The binder covers a surface of the DUF4160 domain-containing protein made up of a loop rich in histidine and proline, the neighbouring strands, and a second loop that carries hydrophobic and acidic side chains. The binder is a nanobody (VHH), and each chain is numbered sequentially rather than by an antibody scheme. All structures and binding outcomes here are computational predictions, and none comes from an experiment.

Target sequence: MPTIALFFGMVVQMYWRDHAPPHFHVFYQGYEGSIAIETGELIAGNLPKTAKRLLRDWTATHRTELLENWDRGRLQMPFNSIQGADYDD

Starting nanobody: QVQLQESGGGLVQPGGSLRLSCAASGFTSKVLFDSWVRQAPGEGREWVSSIFLENGLIFYAKSVKGRFTIARDNVKNTLYLLMDSLKSDDTAVYYCAKYPSFSPDAPDSWGQGTQVTVSS

In the starting model, target H19 is surrounded by binder F33, V37, W47, Y99 and W110. Binder F52 and F59 in CDR2 span target P21 and I43, while binder R45 and K65 form salt bridges with target D18 and E38, respectively. Each mutant is built on the running best, initially the starting nanobody, and is compared with it.

F102L changes a CDR3 phenylalanine that lies against target A20, H23, H25, S34, I43 and A44. The substitution is predicted to be tolerated, without a gain, and is not kept. Leucine retains target H23, I43 and A44, while binder P104 gains target M1 and binder L32 loses target A44. A smaller hydrophobic side chain apparently suffices here.

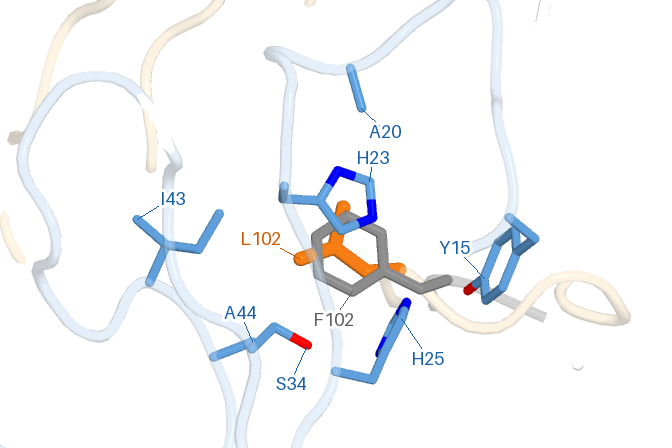
F102L is shown with the old side chain in gray, the new one in orange, and target residues including H23, H25 and I43 in blue. Only one of the repeated predictions is pictured each time, with dashes for its possible hydrogen bonds; the text goes by what most predictions agree on, which may be fewer bonds.

F33L replaces the CDR1 ring that rests on target H19 and A20. This mutant is a far poorer predicted binder and cannot be placed reliably on the target. Because leucine is also hydrophobic, the result suggests that the size or flat face of the ring matters beside the histidine.

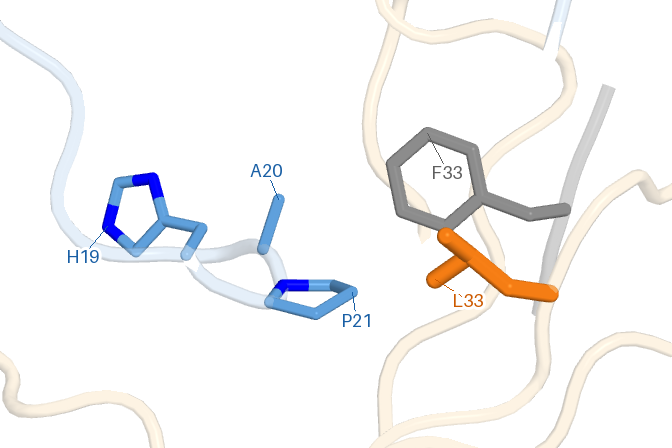
F33L is shown beside target H19, A20 and P21.

F59H+P104Y alters a CDR2 contact with target P21, A36 and I43 and a CDR3 contact with target Y15. The pair is predicted to be damaging, and the resulting binding mode is uncertain. A polar histidine may suit the nonpolar patch less well than phenylalanine, although replacing the rigid proline could also contribute.

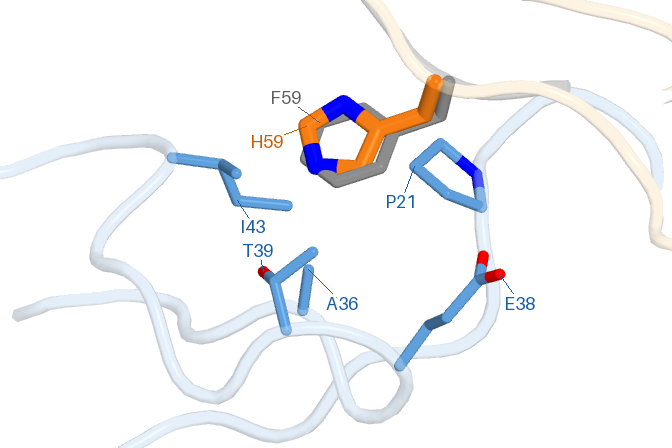
F59H is shown with target residues including P21, A36 and I43.

F59L+P104Y changes the same two contacts, this time with leucine facing target P21, A36 and I43. The predicted damage is severe, and no dependable pose emerges. Since this mutant and the previous one share P104Y, leucine appears to replace F59 less well than histidine does, perhaps because it lacks a flat ring. The cost of P104Y itself is unresolved.

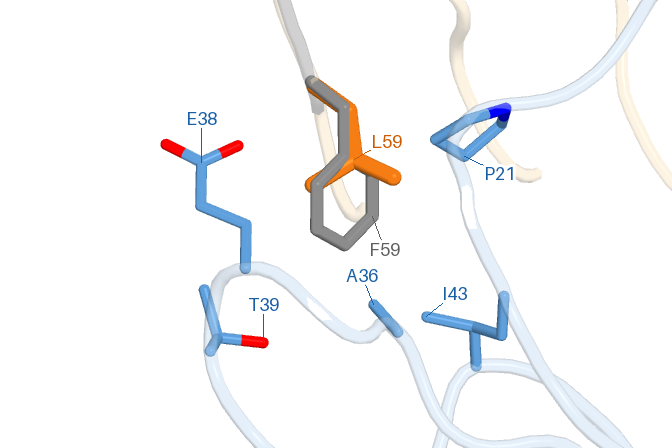
F59L is laid onto the earlier design's pose, near target P21, A36 and I43.

N55S+S103G changes two residues at the margin of the interface: binder N55 grazes target L42 and I43, and binder S103 grazes target R17. The mutant is a better predicted binder and becomes the running best. The backbone of G103 hydrogen-bonds to target D18 and H19, while S55 only brushes target I43. Binder A106 gains a backbone hydrogen bond to target H19, and binder L57 meets target E41. In exchange, binder F33, S35 and R45 lose steady interactions with target A20, H19 and D18, respectively. Glycine's flexibility may let CDR3 settle against the target loop, but neither substitution is tested alone.

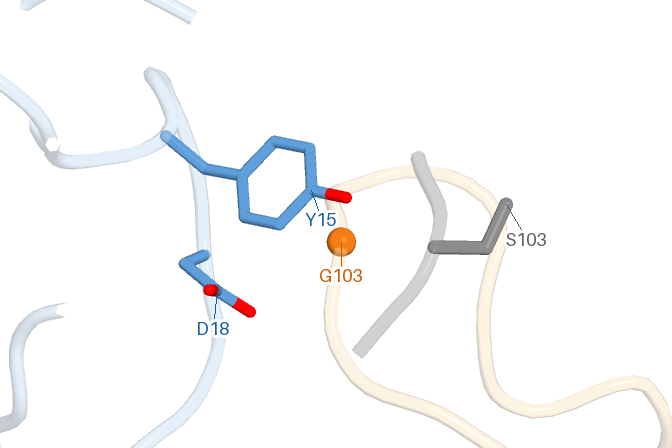
S103G is shown with target Y15 and D18.

T28L+K30N+Y99G+F102L changes two CDR1 residues with no stable target contact, along with Y99, which touches target H19, and F102, which touches target H23, H25, S34, I43 and A44. The combination is predicted to be highly damaging and leaves the pose undetermined. Glycine at position 99 might loosen CDR3, but the loss cannot be assigned to one substitution.

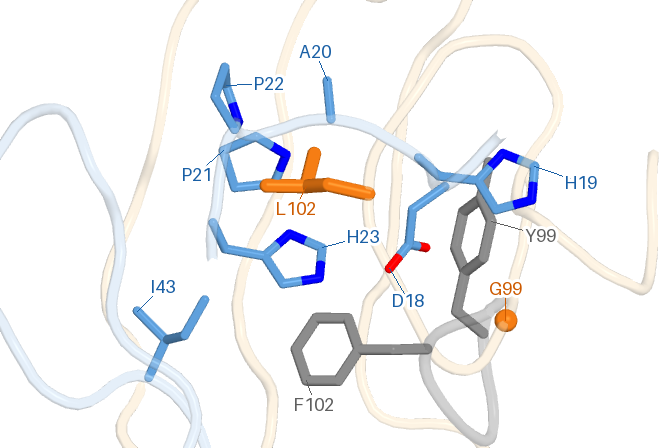
F102L and Y99G are laid onto the earlier design's pose, near target H19, H23 and I43.

F52L+L57I modifies CDR2, where F52 contacts target P21 and I43, and L57 contacts target E41 and I43. The result is a poorer predicted binder with a shifted pose. L52 keeps only target I43, and I57 has no lasting contact. Binder F33, S35 and V37 gain interactions at target H19 and A20, but binder G103 loses its hydrogen bonds and binder L32 leaves target A44. The new side chains may fit the surface around target I43 less closely.

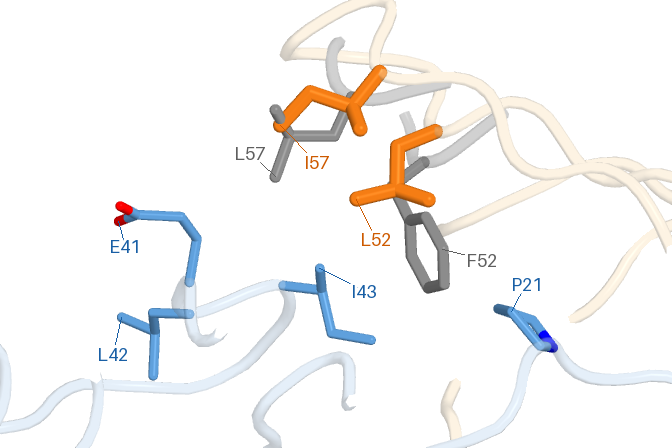
F52L and L57I are shown with target P21, E41, L42 and I43.

F33E+D34M replaces F33, which in the running best only brushes target A20, and D34, which makes no regular contact. A much poorer predicted binder results, with no trustworthy placement. Loss of the aromatic ring is a plausible cause, in line with F33L, and a charge may be hard to accommodate there.

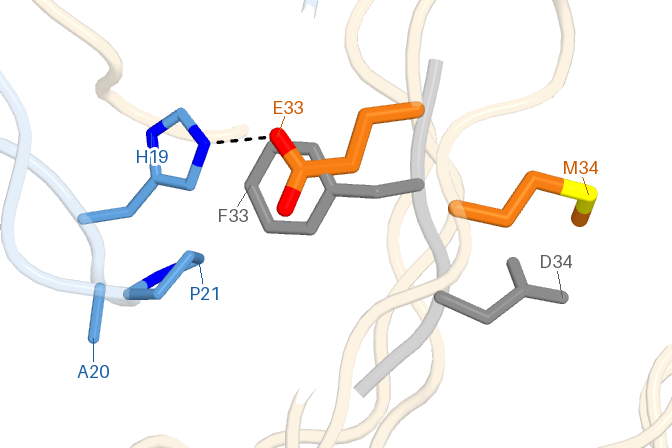
F33E and D34M are shown near target H19, A20 and P21.

D34M+I58T+Y99A+D108A changes Y99, which lies against target H19, and three residues without persistent target contacts. The set is predicted to be advantageous, and all four substitutions join the running best. A99 makes only slight contact with target H19, A108 now rests against it, and M34 and T58 remain off the interface. Binder F33 again covers target H19 and A20, and binder S35 recovers its hydrogen bond to the H19 backbone. Binder L57 loses its contacts, and binder G103 its bond to target D18. Removing a bulky ring and nearby charges may let the histidine seat better, although the individual contributions are unknown.

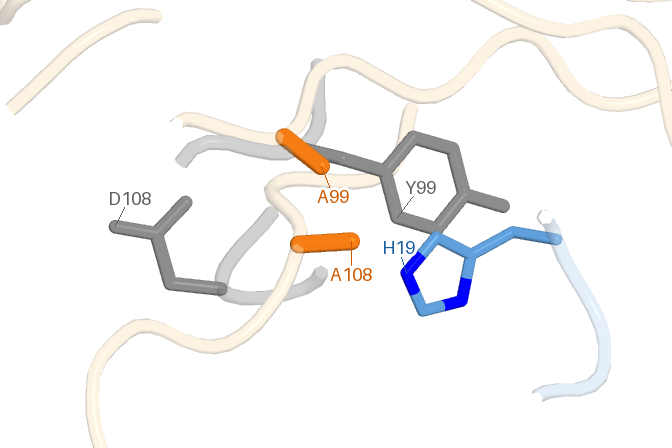
Y99A and D108A are shown around target H19.

F52W+A99S+F102Y+G103E enlarges four binder residues. F52 contacts target P21 and I43, while A99 and G103 skim target H19 and R17, respectively. F102 covers the patch around target H23 and I43 and makes a backbone hydrogen bond to target R17. Together the substitutions are predicted to be very damaging, and the complex cannot be modelled with confidence. Crowding or added polarity could be responsible.

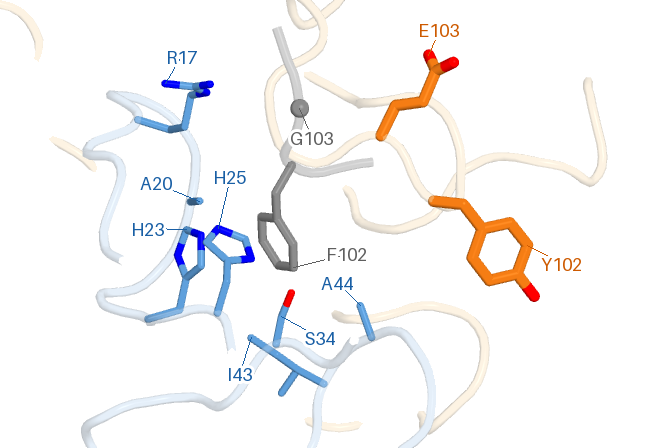
F102Y and G103E are laid onto the earlier design's pose, near target R17, H23 and I43.

A99Y+P104E restores tyrosine where alanine lightly touches target H19 and replaces a proline that now leans on target R17. This mutant is a far poorer predicted binder. Y99 contacts target H19 again, but binder F33 loses that contact, and E104 scarcely reaches target R17 despite their opposite charges. Binder R45 also loses a salt bridge to target D18, and binder S50 its contact with target P21. Tyrosine may compete with F33 for the histidine, though P104E could equally be at fault.

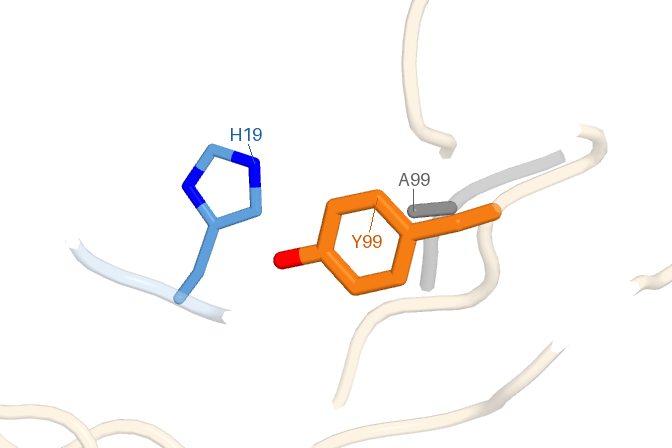
A99Y is shown next to target H19.

L32V shortens the CDR1 side chain that touches target A44. The substitution is predicted to be damaging. Valine hardly reaches A44, and new contacts from binder G103 to target R17 and from binder P104 to target Y15 do not compensate. The extra length of leucine seems useful here.

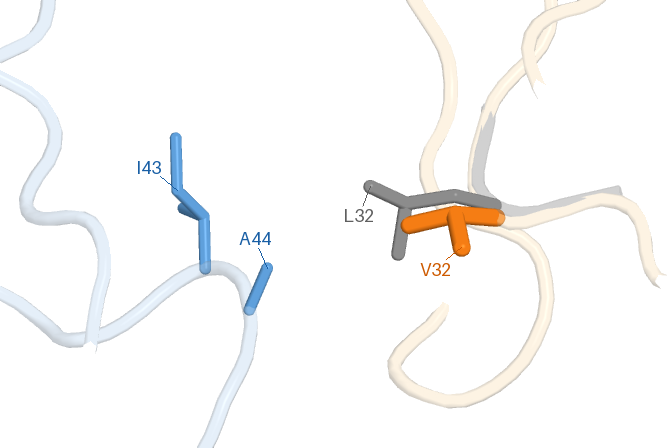
L32V is shown with target I43 and A44.

F102L is applied to the current running best, where F102 contacts target A20, H23, H25, S34, I43 and A44 and makes a backbone hydrogen bond to target R17. The mutant is a better predicted binder and is carried forward. L102 keeps that bond and the contacts with target H23 and I43. Binder G103 gains a backbone hydrogen bond to target R17, and binder P104 settles against target M1 and Y15. The smaller side chain may allow the rest of CDR3 to fit more closely. The same substitution is neutral in the starting nanobody, so its benefit appears to depend on the changes kept since.

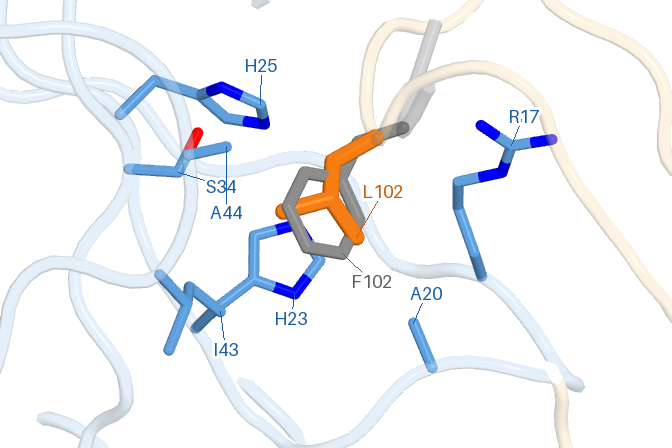
F102L is shown among target residues including R17, H23 and I43.

F33Y adds a hydroxyl to the ring that covers target H19 and A20. Predicted binding is about the same, so the substitution is tolerated but not adopted. Y33 preserves both contacts and hydrogen-bonds to target H19, which binder S35 now also presses against. The ring seems to be the important feature, and the new bond may only repay the cost of taking the hydroxyl out of water.

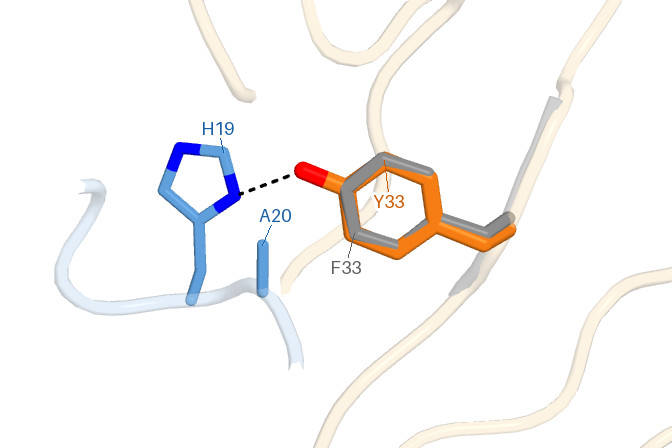
F33Y is shown against target H19 and A20.

L102Y replaces the leucine that contacts target H23 and I43 and makes a backbone hydrogen bond to target R17. The change is predicted to be strongly damaging. Y102 holds no stable target contact, and binder S50 loses target P21. Since phenylalanine is accommodated here in earlier designs, the added length or polarity of the hydroxyl is a likelier problem than the ring.

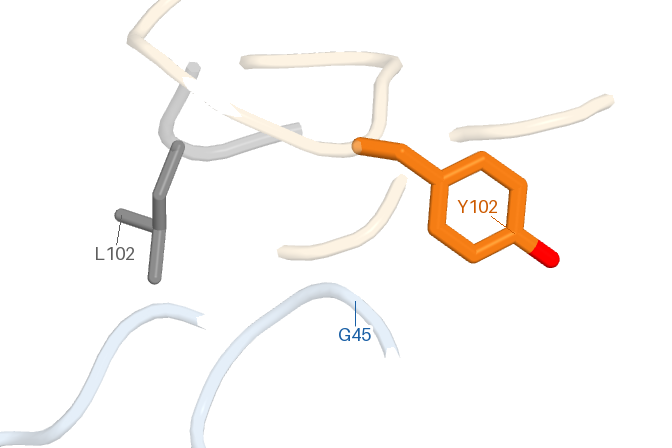
L102Y is shown near target G45, with the old binder laid onto the new pose.

A99P puts proline at a CDR3 position in slight contact with target H19. The outcome is a much poorer predicted binder whose orientation on the target is uncertain. So light a contact does not explain the loss, but proline's constrained backbone and missing amide hydrogen may distort the base of the loop.

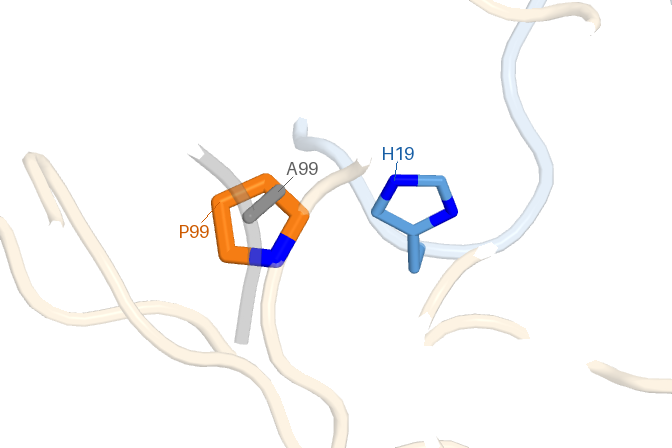
A99P is laid onto the earlier design's pose, beside target H19.

S50D changes a small CDR2 residue that sits against target P21. Heavy damage is predicted, and no reliable complex is obtained. Aspartate probably brings a charge into a tight, nonpolar site where the target proline offers it no partner.

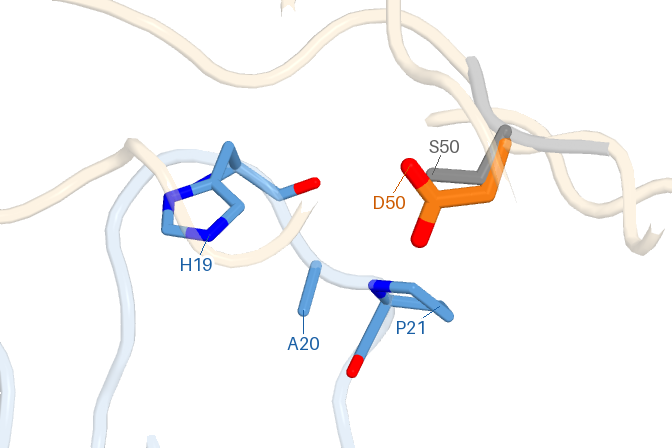
S50D is laid onto the earlier design's pose, near target H19, A20 and P21.

F33N+F52Y+G103Y+P104L involves all three CDRs. F33 contacts target H19 and A20, F52 contacts target P21 and I43, G103 hydrogen-bonds to target R17, and P104 touches target M1 and Y15. The mutant is a far poorer predicted binder, without a well-defined pose. Losing the ring at position 33 fits the earlier results, but any of the four substitutions could contribute.

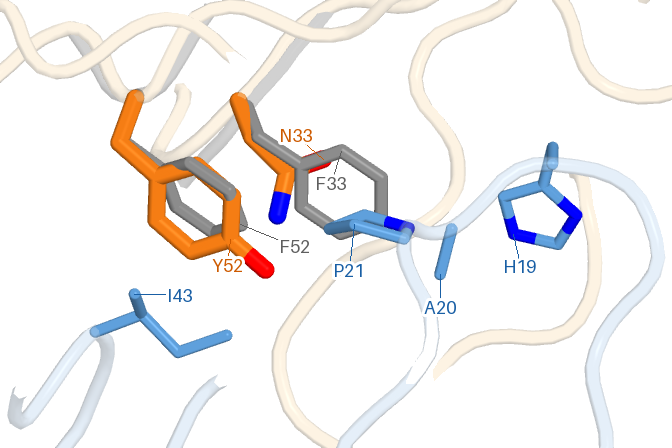
F52Y and F33N are laid onto the earlier design's pose, near target H19, A20, P21 and I43.

F52G removes the side chain that bridges target P21 and I43. This is predicted to be severely damaging. G52 makes no lasting contact, binder F33 loses target H19 and A20, and binder S50 loses target P21. The spread of these losses suggests that the ring also supports neighbouring parts of the interface.

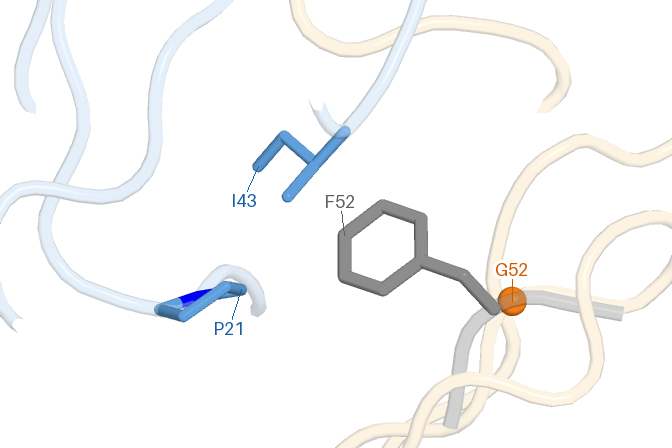
F52G is shown with target P21 and I43.

The best design overall carries D34M+N55S+I58T+Y99A+F102L+S103G+D108A. It is a far better predicted binder than the starting nanobody, and its interface is modelled with confidence.

Final nanobody: QVQLQESGGGLVQPGGSLRLSCAASGFTSKVLFMSWVRQAPGEGREWVSSIFLESGLTFYAKSVKGRFTIARDNVKNTLYLLMDSLKSDDTAVYYCAKAPSLGPDAPASWGQGTQVTVSS

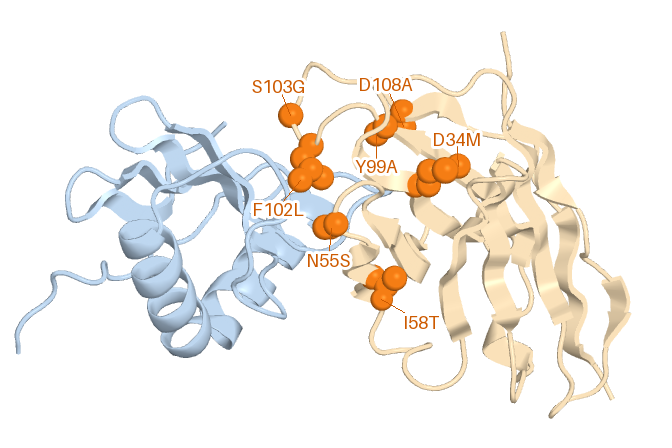
The final complex is shown with the target in pale blue, the binder in pale orange, and the side chains that differ from the start as orange spheres.

The predictions favor a binder that encloses target H19 and covers the nonpolar surface from target P21 to I43. On the binder, position 33 needs an aromatic ring, either phenylalanine or tyrosine. Phenylalanine is the best-supported choice at 52 and 59, leucine is preferred to valine at 32, and small, neutral serine suits 50. Binder S35, V37, W47 and W110 complete the site around target H19, and binder K65 pairs with target E38, although none of these five is tested by substitution.

In CDR3, the predictions favor compact residues and backbone hydrogen bonds to target R17. The preferred loop has leucine at 102, glycine at 103, proline at 104 and alanine at 99 and 108, with only the leucine's benefit shown in isolation. The changes to avoid are loss of the ring at 33 or 52, aspartate at 50, proline at 99 and tyrosine at 102.